The binder covered a surface of a bacterial HxlR family transcriptional regulator made up of a helical face, the strands beside it and a proline-rich loop. Nonpolar side chains lay there among arginines and lysines. All structures and effects on binding described here were inferred by computation, and none was observed experimentally.

Target sequence: MKRMPTSCPAEITLHVIGERWKVVIPWFLLQKTMRFSDLLHSMNGITQKMLTQQLKELERDRIVHRTVYPQVPPKVEYSLTPLGRSLEPIVEAMHRWGD

The starting design, a 94-residue minibinder: DPYFYSTGKIPDPNDENVEISFELLIPKDYDEDADTVPVSALFGLIDLLDEDGKPYPIDAYTAEVDRSDIDFDGDSFDLSKDTRKSIYEDYLNQ

## Mutant 1: Asp59Ser

Replacing binder Asp59 with serine was computed to be strongly unfavorable relative to the starting design. The aspartate, in strand 4, had formed a salt bridge with target Arg35, rested against Phe36 and hydrogen-bonded to the backbone of Ser37. The mutant could not be placed reliably on the target. Serine is shorter and uncharged, so it probably could not maintain this arrangement. The starting design remained the current lead.

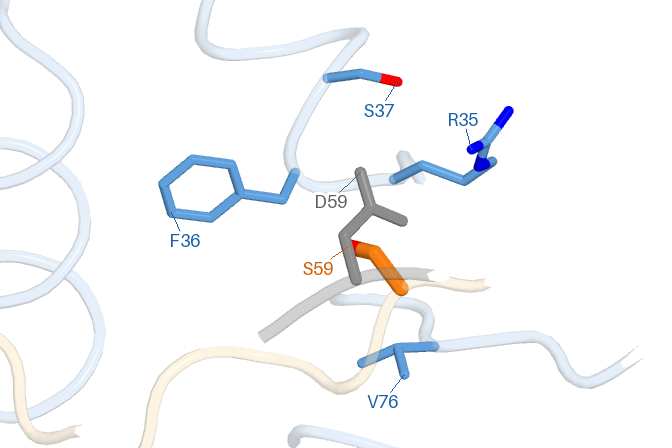
Asp59Ser overlaid on the earlier design's pose, with the old side chain in gray, the new one in orange and target Arg35, Phe36, Ser37 and Val76 in blue. The close-ups each come from a single predicted structure, whose polar contacts are dashed; the text goes by what most predictions agree on, which may be fewer bonds.

## Mutant 2: Ala60Ile and Leu92Phe

Together, Ala60Ile and Leu92Phe were computed to be highly unfavorable and were dropped. Binder Ala60, in strand 4, had lain against target Pro74 and Lys75 with a backbone hydrogen bond to Arg35. Binder Leu92, in the helix, had made a backbone hydrogen bond to target His41. No dependable binding mode emerged. Either larger side chain might have crowded the interface, but their effects could not be separated.

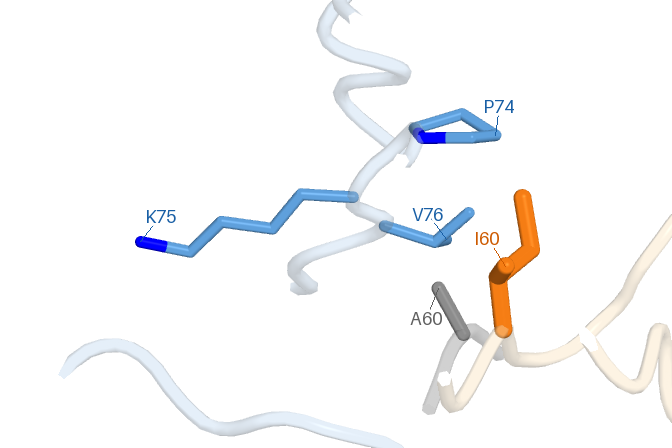
Ala60Ile beside target Pro74, Lys75 and Val76.

## Mutant 3: Ser40Gln and Leu92Phe

Pairing Ser40Gln with Leu92Phe was also computed to be very unfavorable. Binder Ser40, in strand 3, had touched target Pro74, where a longer glutamine may not have fitted, although the mutant's placement was too uncertain to tell. Leu92Phe was shared with the previous mutant, but it was never tried alone and could not be singled out. Neither replacement was kept.

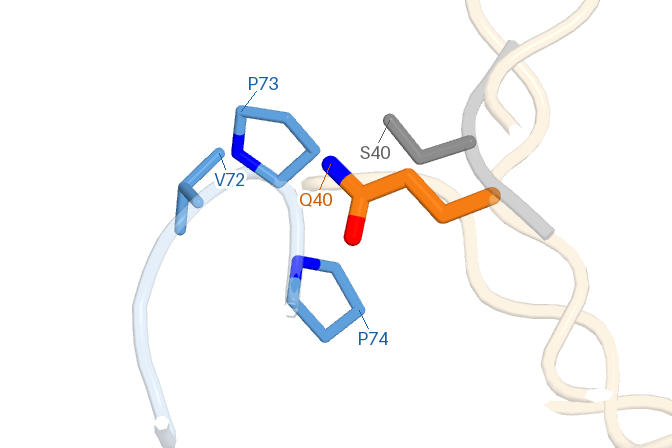
Ser40Gln with target Val72, Pro73 and Pro74.

## Mutant 4: Leu25Phe

Leu25Phe, in binder strand 2, was computed to be favorable. Leucine had contacted only target Val72, whereas phenylalanine reached Pro74 as well. An aromatic ring offers a broad face to valine and proline, which plausibly outweighed the contacts lost between binder Pro27 and target Val72 and between binder Ala60 and target Lys75. This mutant became the current lead.

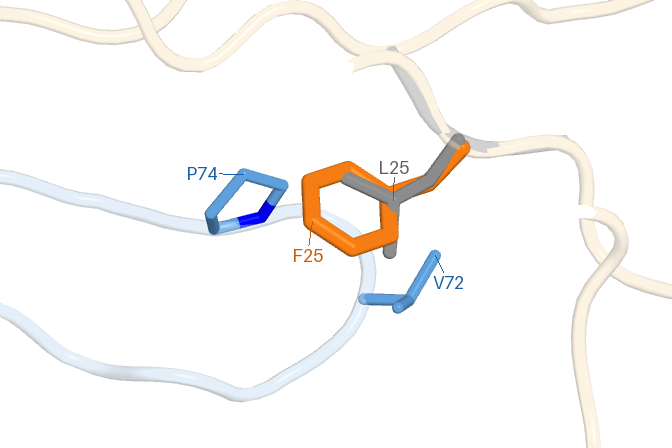
Leu25Phe next to target Val72 and Pro74.

## Mutant 5: Tyr30Asn

The computed effect of Tyr30Asn was neutral. Neither residue at this binder loop position made lasting contact with the target, which probably explains the tolerance. Elsewhere, binder Ile58 lost touch with target Gln48 at no evident cost. The current lead kept its tyrosine.

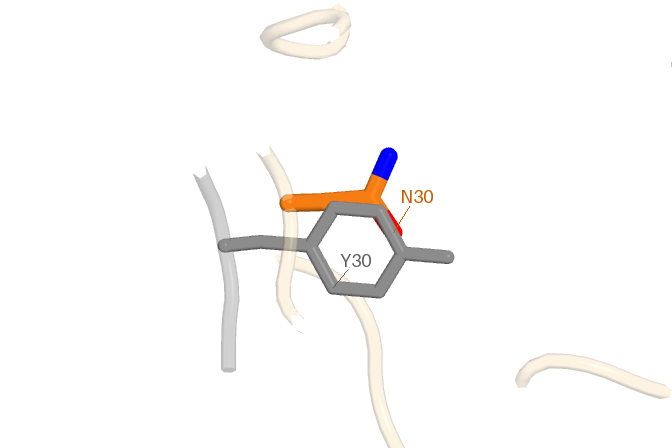
Tyr30Asn, with no target residue near enough to draw.

## Mutant 6: Pro11Lys and Leu49Asn

The combination of Pro11Lys and Leu49Asn was computed to be favorable. Binder position 11, in strand 1, had no persistent target contact before or after. At loop position 49, a backbone hydrogen bond to target Lys56 disappeared.

Other contacts shifted too. Binder Tyr3 gained a hydrogen bond to the backbone of target Val72, while binder Val18 and Leu45 met target Lys49 and Gln48, respectively. Binder Leu48, Pro57 and Ile58 lost their respective contacts with target Lys56, Val68 and Gln48. The binder may have settled differently, but the contacts gave no clear explanation, and neither replacement could take the credit alone. Both were carried forward.

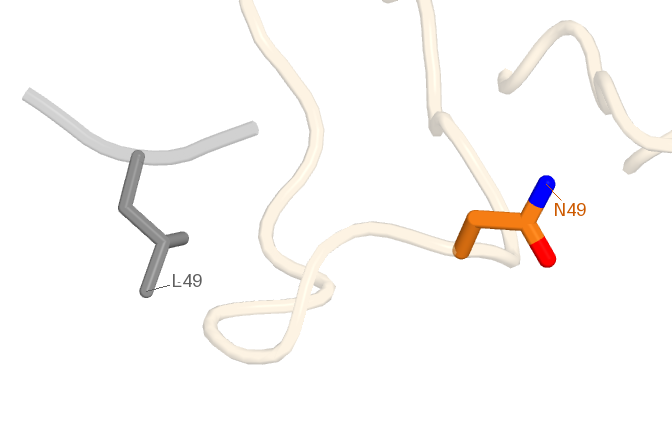
Leu49Asn, with the old binder overlaid on the new pose and no target residue close enough to show.

## Mutant 7: Tyr56Trp

In binder strand 4, Tyr56Trp was computed to be favorable. Tyrosine had lain against target Thr52, Lys56 and Arg66 and hydrogen-bonded to Glu59 and Arg66. Tryptophan gave up those hydrogen bonds but kept the packing and extended it to target Leu55 and Tyr78. A salt bridge from binder Asp50 to target Lys56 was also lost. Covering more nonpolar surface with the larger ring apparently mattered more than these polar interactions, and Trp56 joined the current lead.

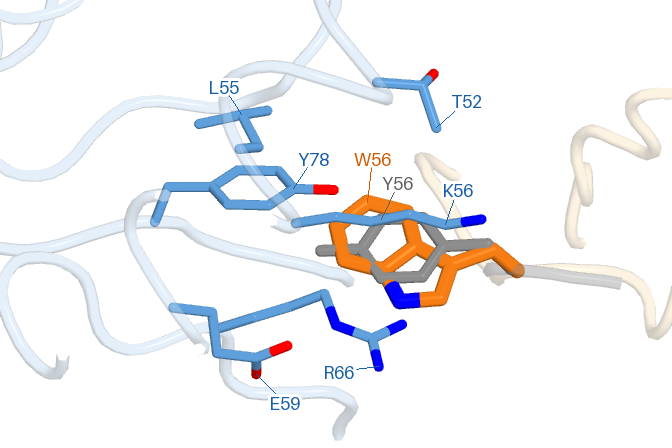
Tyr56Trp among target Thr52, Leu55, Lys56, Glu59, Arg66 and Tyr78.

## Mutant 8: Ala60Ser

Ala60Ser was computed to be unfavorable. Serine preserved alanine's backbone hydrogen bond to target Arg35 and its contact with Pro74, and even added a hydrogen bond to the Pro74 backbone. The contacts alone therefore did not explain the result. Possibly the new bond failed to repay the cost of stripping water from the hydroxyl. The binder retained Ala60.

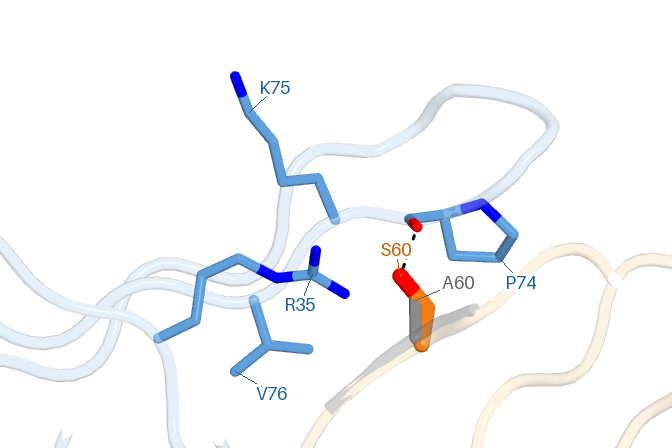
Ala60Ser with target Arg35, Pro74, Lys75 and Val76.

## Mutant 9: Asn17Asp

Asn17Asp, in a binder loop, was computed to be neutral and was not adopted. Both side chains only grazed target Lys49. A negative charge near lysine might have helped, but the salt bridge from binder Asp47 to that same lysine was lost, perhaps cancelling any benefit.

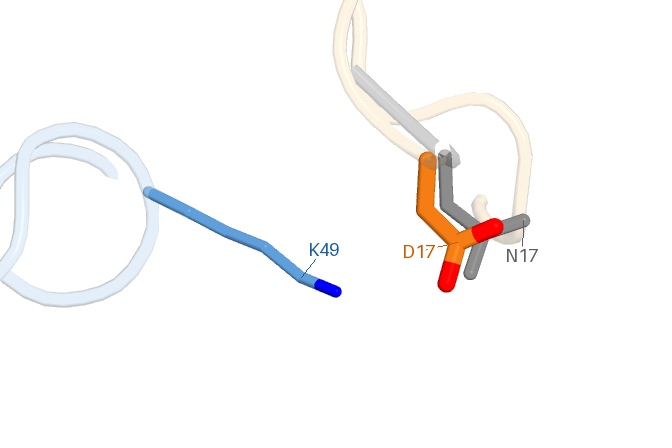
Asn17Asp near target Lys49.

## Mutant 10: Ser86Lys

Ser86Lys made no appreciable computed difference. Neither serine nor lysine at this position in the binder's helix engaged the target consistently, so the added charge presumably had no partner there. The current lead was unchanged.

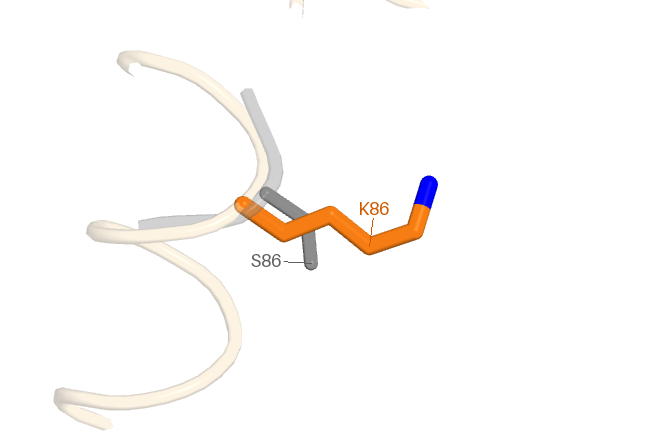
Ser86Lys, with no target residue within drawing range.

## Mutant 11: Tyr3Phe and Ala60Tyr

The mutant carrying Tyr3Phe and Ala60Tyr was computed to be unfavorable. In binder strand 1, phenylalanine stayed against target Val72 and reached Pro73, but lacked tyrosine's hydrogen bond to the Val72 backbone. Binder Tyr60 kept the backbone bond to target Arg35, added a side-chain hydrogen bond to it, and exchanged packing against Pro74 for Arg35, Lys75 and Val76. The missing hydroxyl at position 3, the bulk at position 60 or both could have been responsible. The pair was discarded.

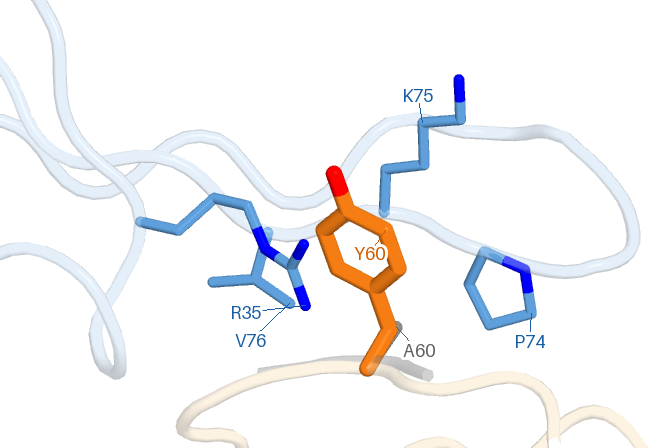
Ala60Tyr alongside target Arg35, Pro74, Lys75 and Val76.

## Mutant 12: Ser76Lys

In binder strand 6, Ser76Lys was computed to be neutral. The position had no stable contact with the target in either form, which likely left the interface indifferent to its length and charge. Serine was retained.

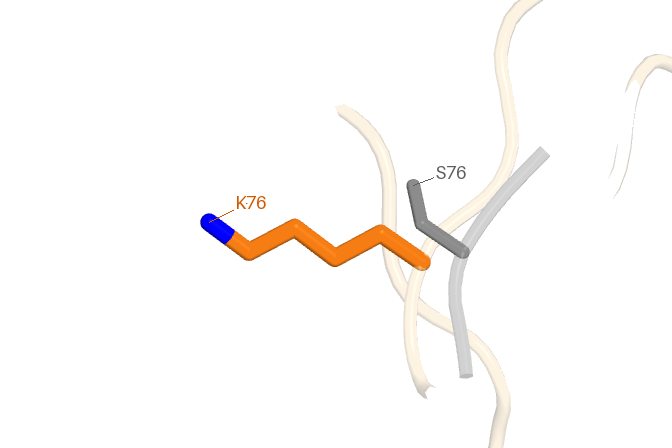
Ser76Lys, with no target residue close enough to appear.

## Mutant 13: Tyr88Phe

Tyr88Phe was computed to be neither favorable nor unfavorable. This binder helix residue had hydrogen-bonded to target Gln48 in the starting design, but in the current lead it merely brushed Gln48, as did phenylalanine. The hydroxyl thus seemed dispensable by this stage. The replacement was not taken up.

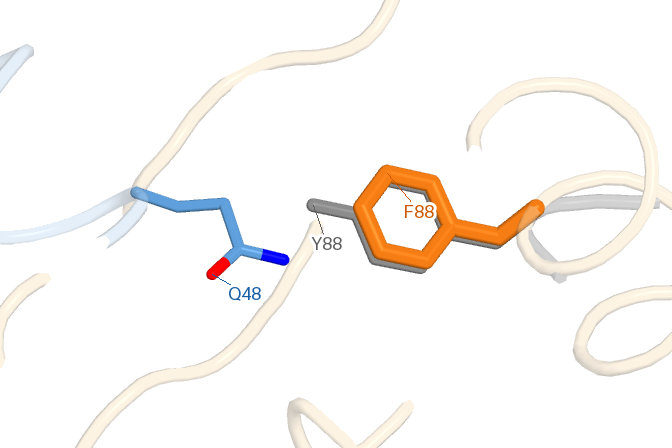
Tyr88Phe near target Gln48.

## Mutant 14: Leu45Ile

Leu45Ile, in binder strand 3, was computed to be neutral. Leucine had touched target Gln48 and Thr52, while isoleucine kept only Thr52. Binder Trp56 gained a hydrogen bond to target Glu59 but left Tyr78, and binder Pro57 regained target Val68. Binder Val18 and Asp47 lost their interactions with target Lys49. These gains and losses may have balanced, and Leu45 stayed.

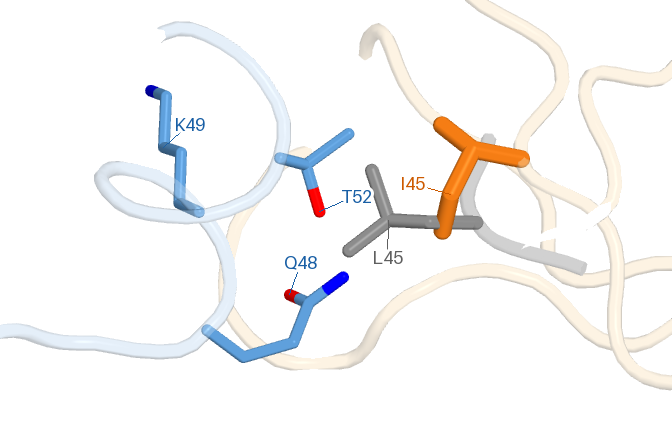
Leu45Ile with target Gln48, Lys49 and Thr52.

## Mutant 15: Leu42Gln and Ile58Leu

Leu42Gln combined with Ile58Leu was computed to be strongly unfavorable. In binder strand 3, glutamine still touched target Pro74, but brought a polar amide to a nonpolar ring. In strand 4, leucine still met target Phe36, but the backbone hydrogen bond to Tyr78 was gone. So were the hydrogen bonds from binder Pro57 to target Arg66 and from binder Tyr3 to target Val72. Beta-branched isoleucine suits strands and may have held this backbone in place, though neither replacement was tested alone. The current lead stood.

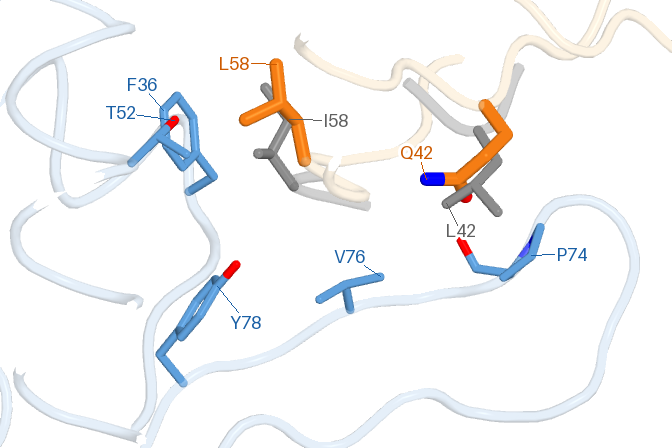
Ile58Leu and Leu42Gln with target Phe36, Thr52, Pro74, Val76 and Tyr78.

## Mutant 16: Asp59Tyr

Asp59Tyr was computed to be highly unfavorable and was rejected. In the current lead, binder Asp59 nestled against target Arg35 and Phe36, paired its charge with Arg35 and hydrogen-bonded to both the backbone and side chain of Ser37. With tyrosine, no trustworthy complex was predicted. Since a small and a large uncharged residue both fared badly, the carboxylate itself was probably what this site required.

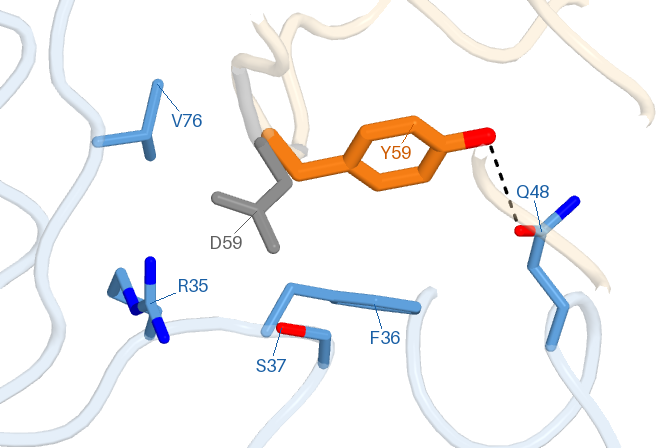
Asp59Tyr among target Arg35, Phe36, Ser37, Gln48 and Val76.

## The resulting design

The best design overall was mutant 7, carrying Pro11Lys, Leu25Phe, Leu49Asn and Tyr56Trp. It was computed to be far more favorable than the starting design, and its interface was predicted with confidence.

Final sequence: DPYFYSTGKIKDPNDENVEISFELFIPKDYDEDADTVPVSALFGLIDLNDEDGKPWPIDAYTAEVDRSDIDFDGDSFDLSKDTRKSIYEDYLNQ

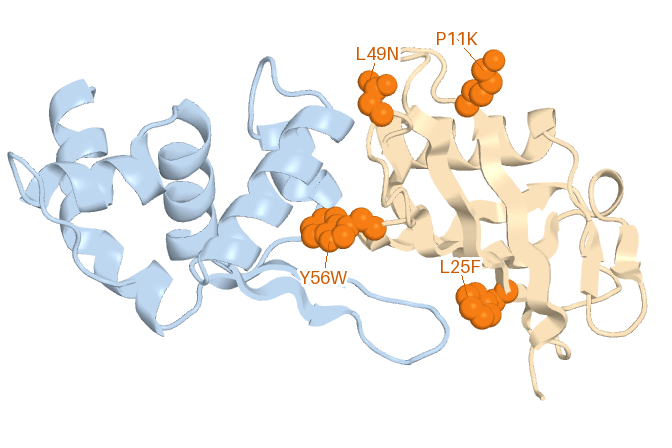
The whole final complex, with the target in pale blue, the binder in pale orange and the side chains that differ from the start as orange spheres.

## What the target wanted from a binder

The predictions favored an interface built around binder strand 4. Tryptophan at position 56 covered the patch around target Leu55 and Tyr78, and aspartate at 59 engaged target Arg35 and Ser37. Binder Pro57, Ile58 and Ala60 supplied backbone hydrogen bonds to target Arg66, Tyr78 and Arg35, respectively. Against the target loop from Val72 to Pro74, the predictions preferred an aromatic ring at binder position 25, accompanied by Tyr3, small Ser40 and nonpolar Leu42.

They argued against removing the carboxylate at binder position 59 or replacing the small, nonpolar alanine at 60, even to gain a hydrogen bond. Tyr3Phe, Ser40Gln, Leu42Gln, Ile58Leu and Leu92Phe also warranted caution, although each appeared only in unfavorable pairs. The replacements tried at binder positions 17, 30, 45, 76, 86 and 88 changed little. The clearest predicted gains came from larger aromatic side chains on nonpolar patches that the binder already touched, with the polar network around its Asp59 left intact.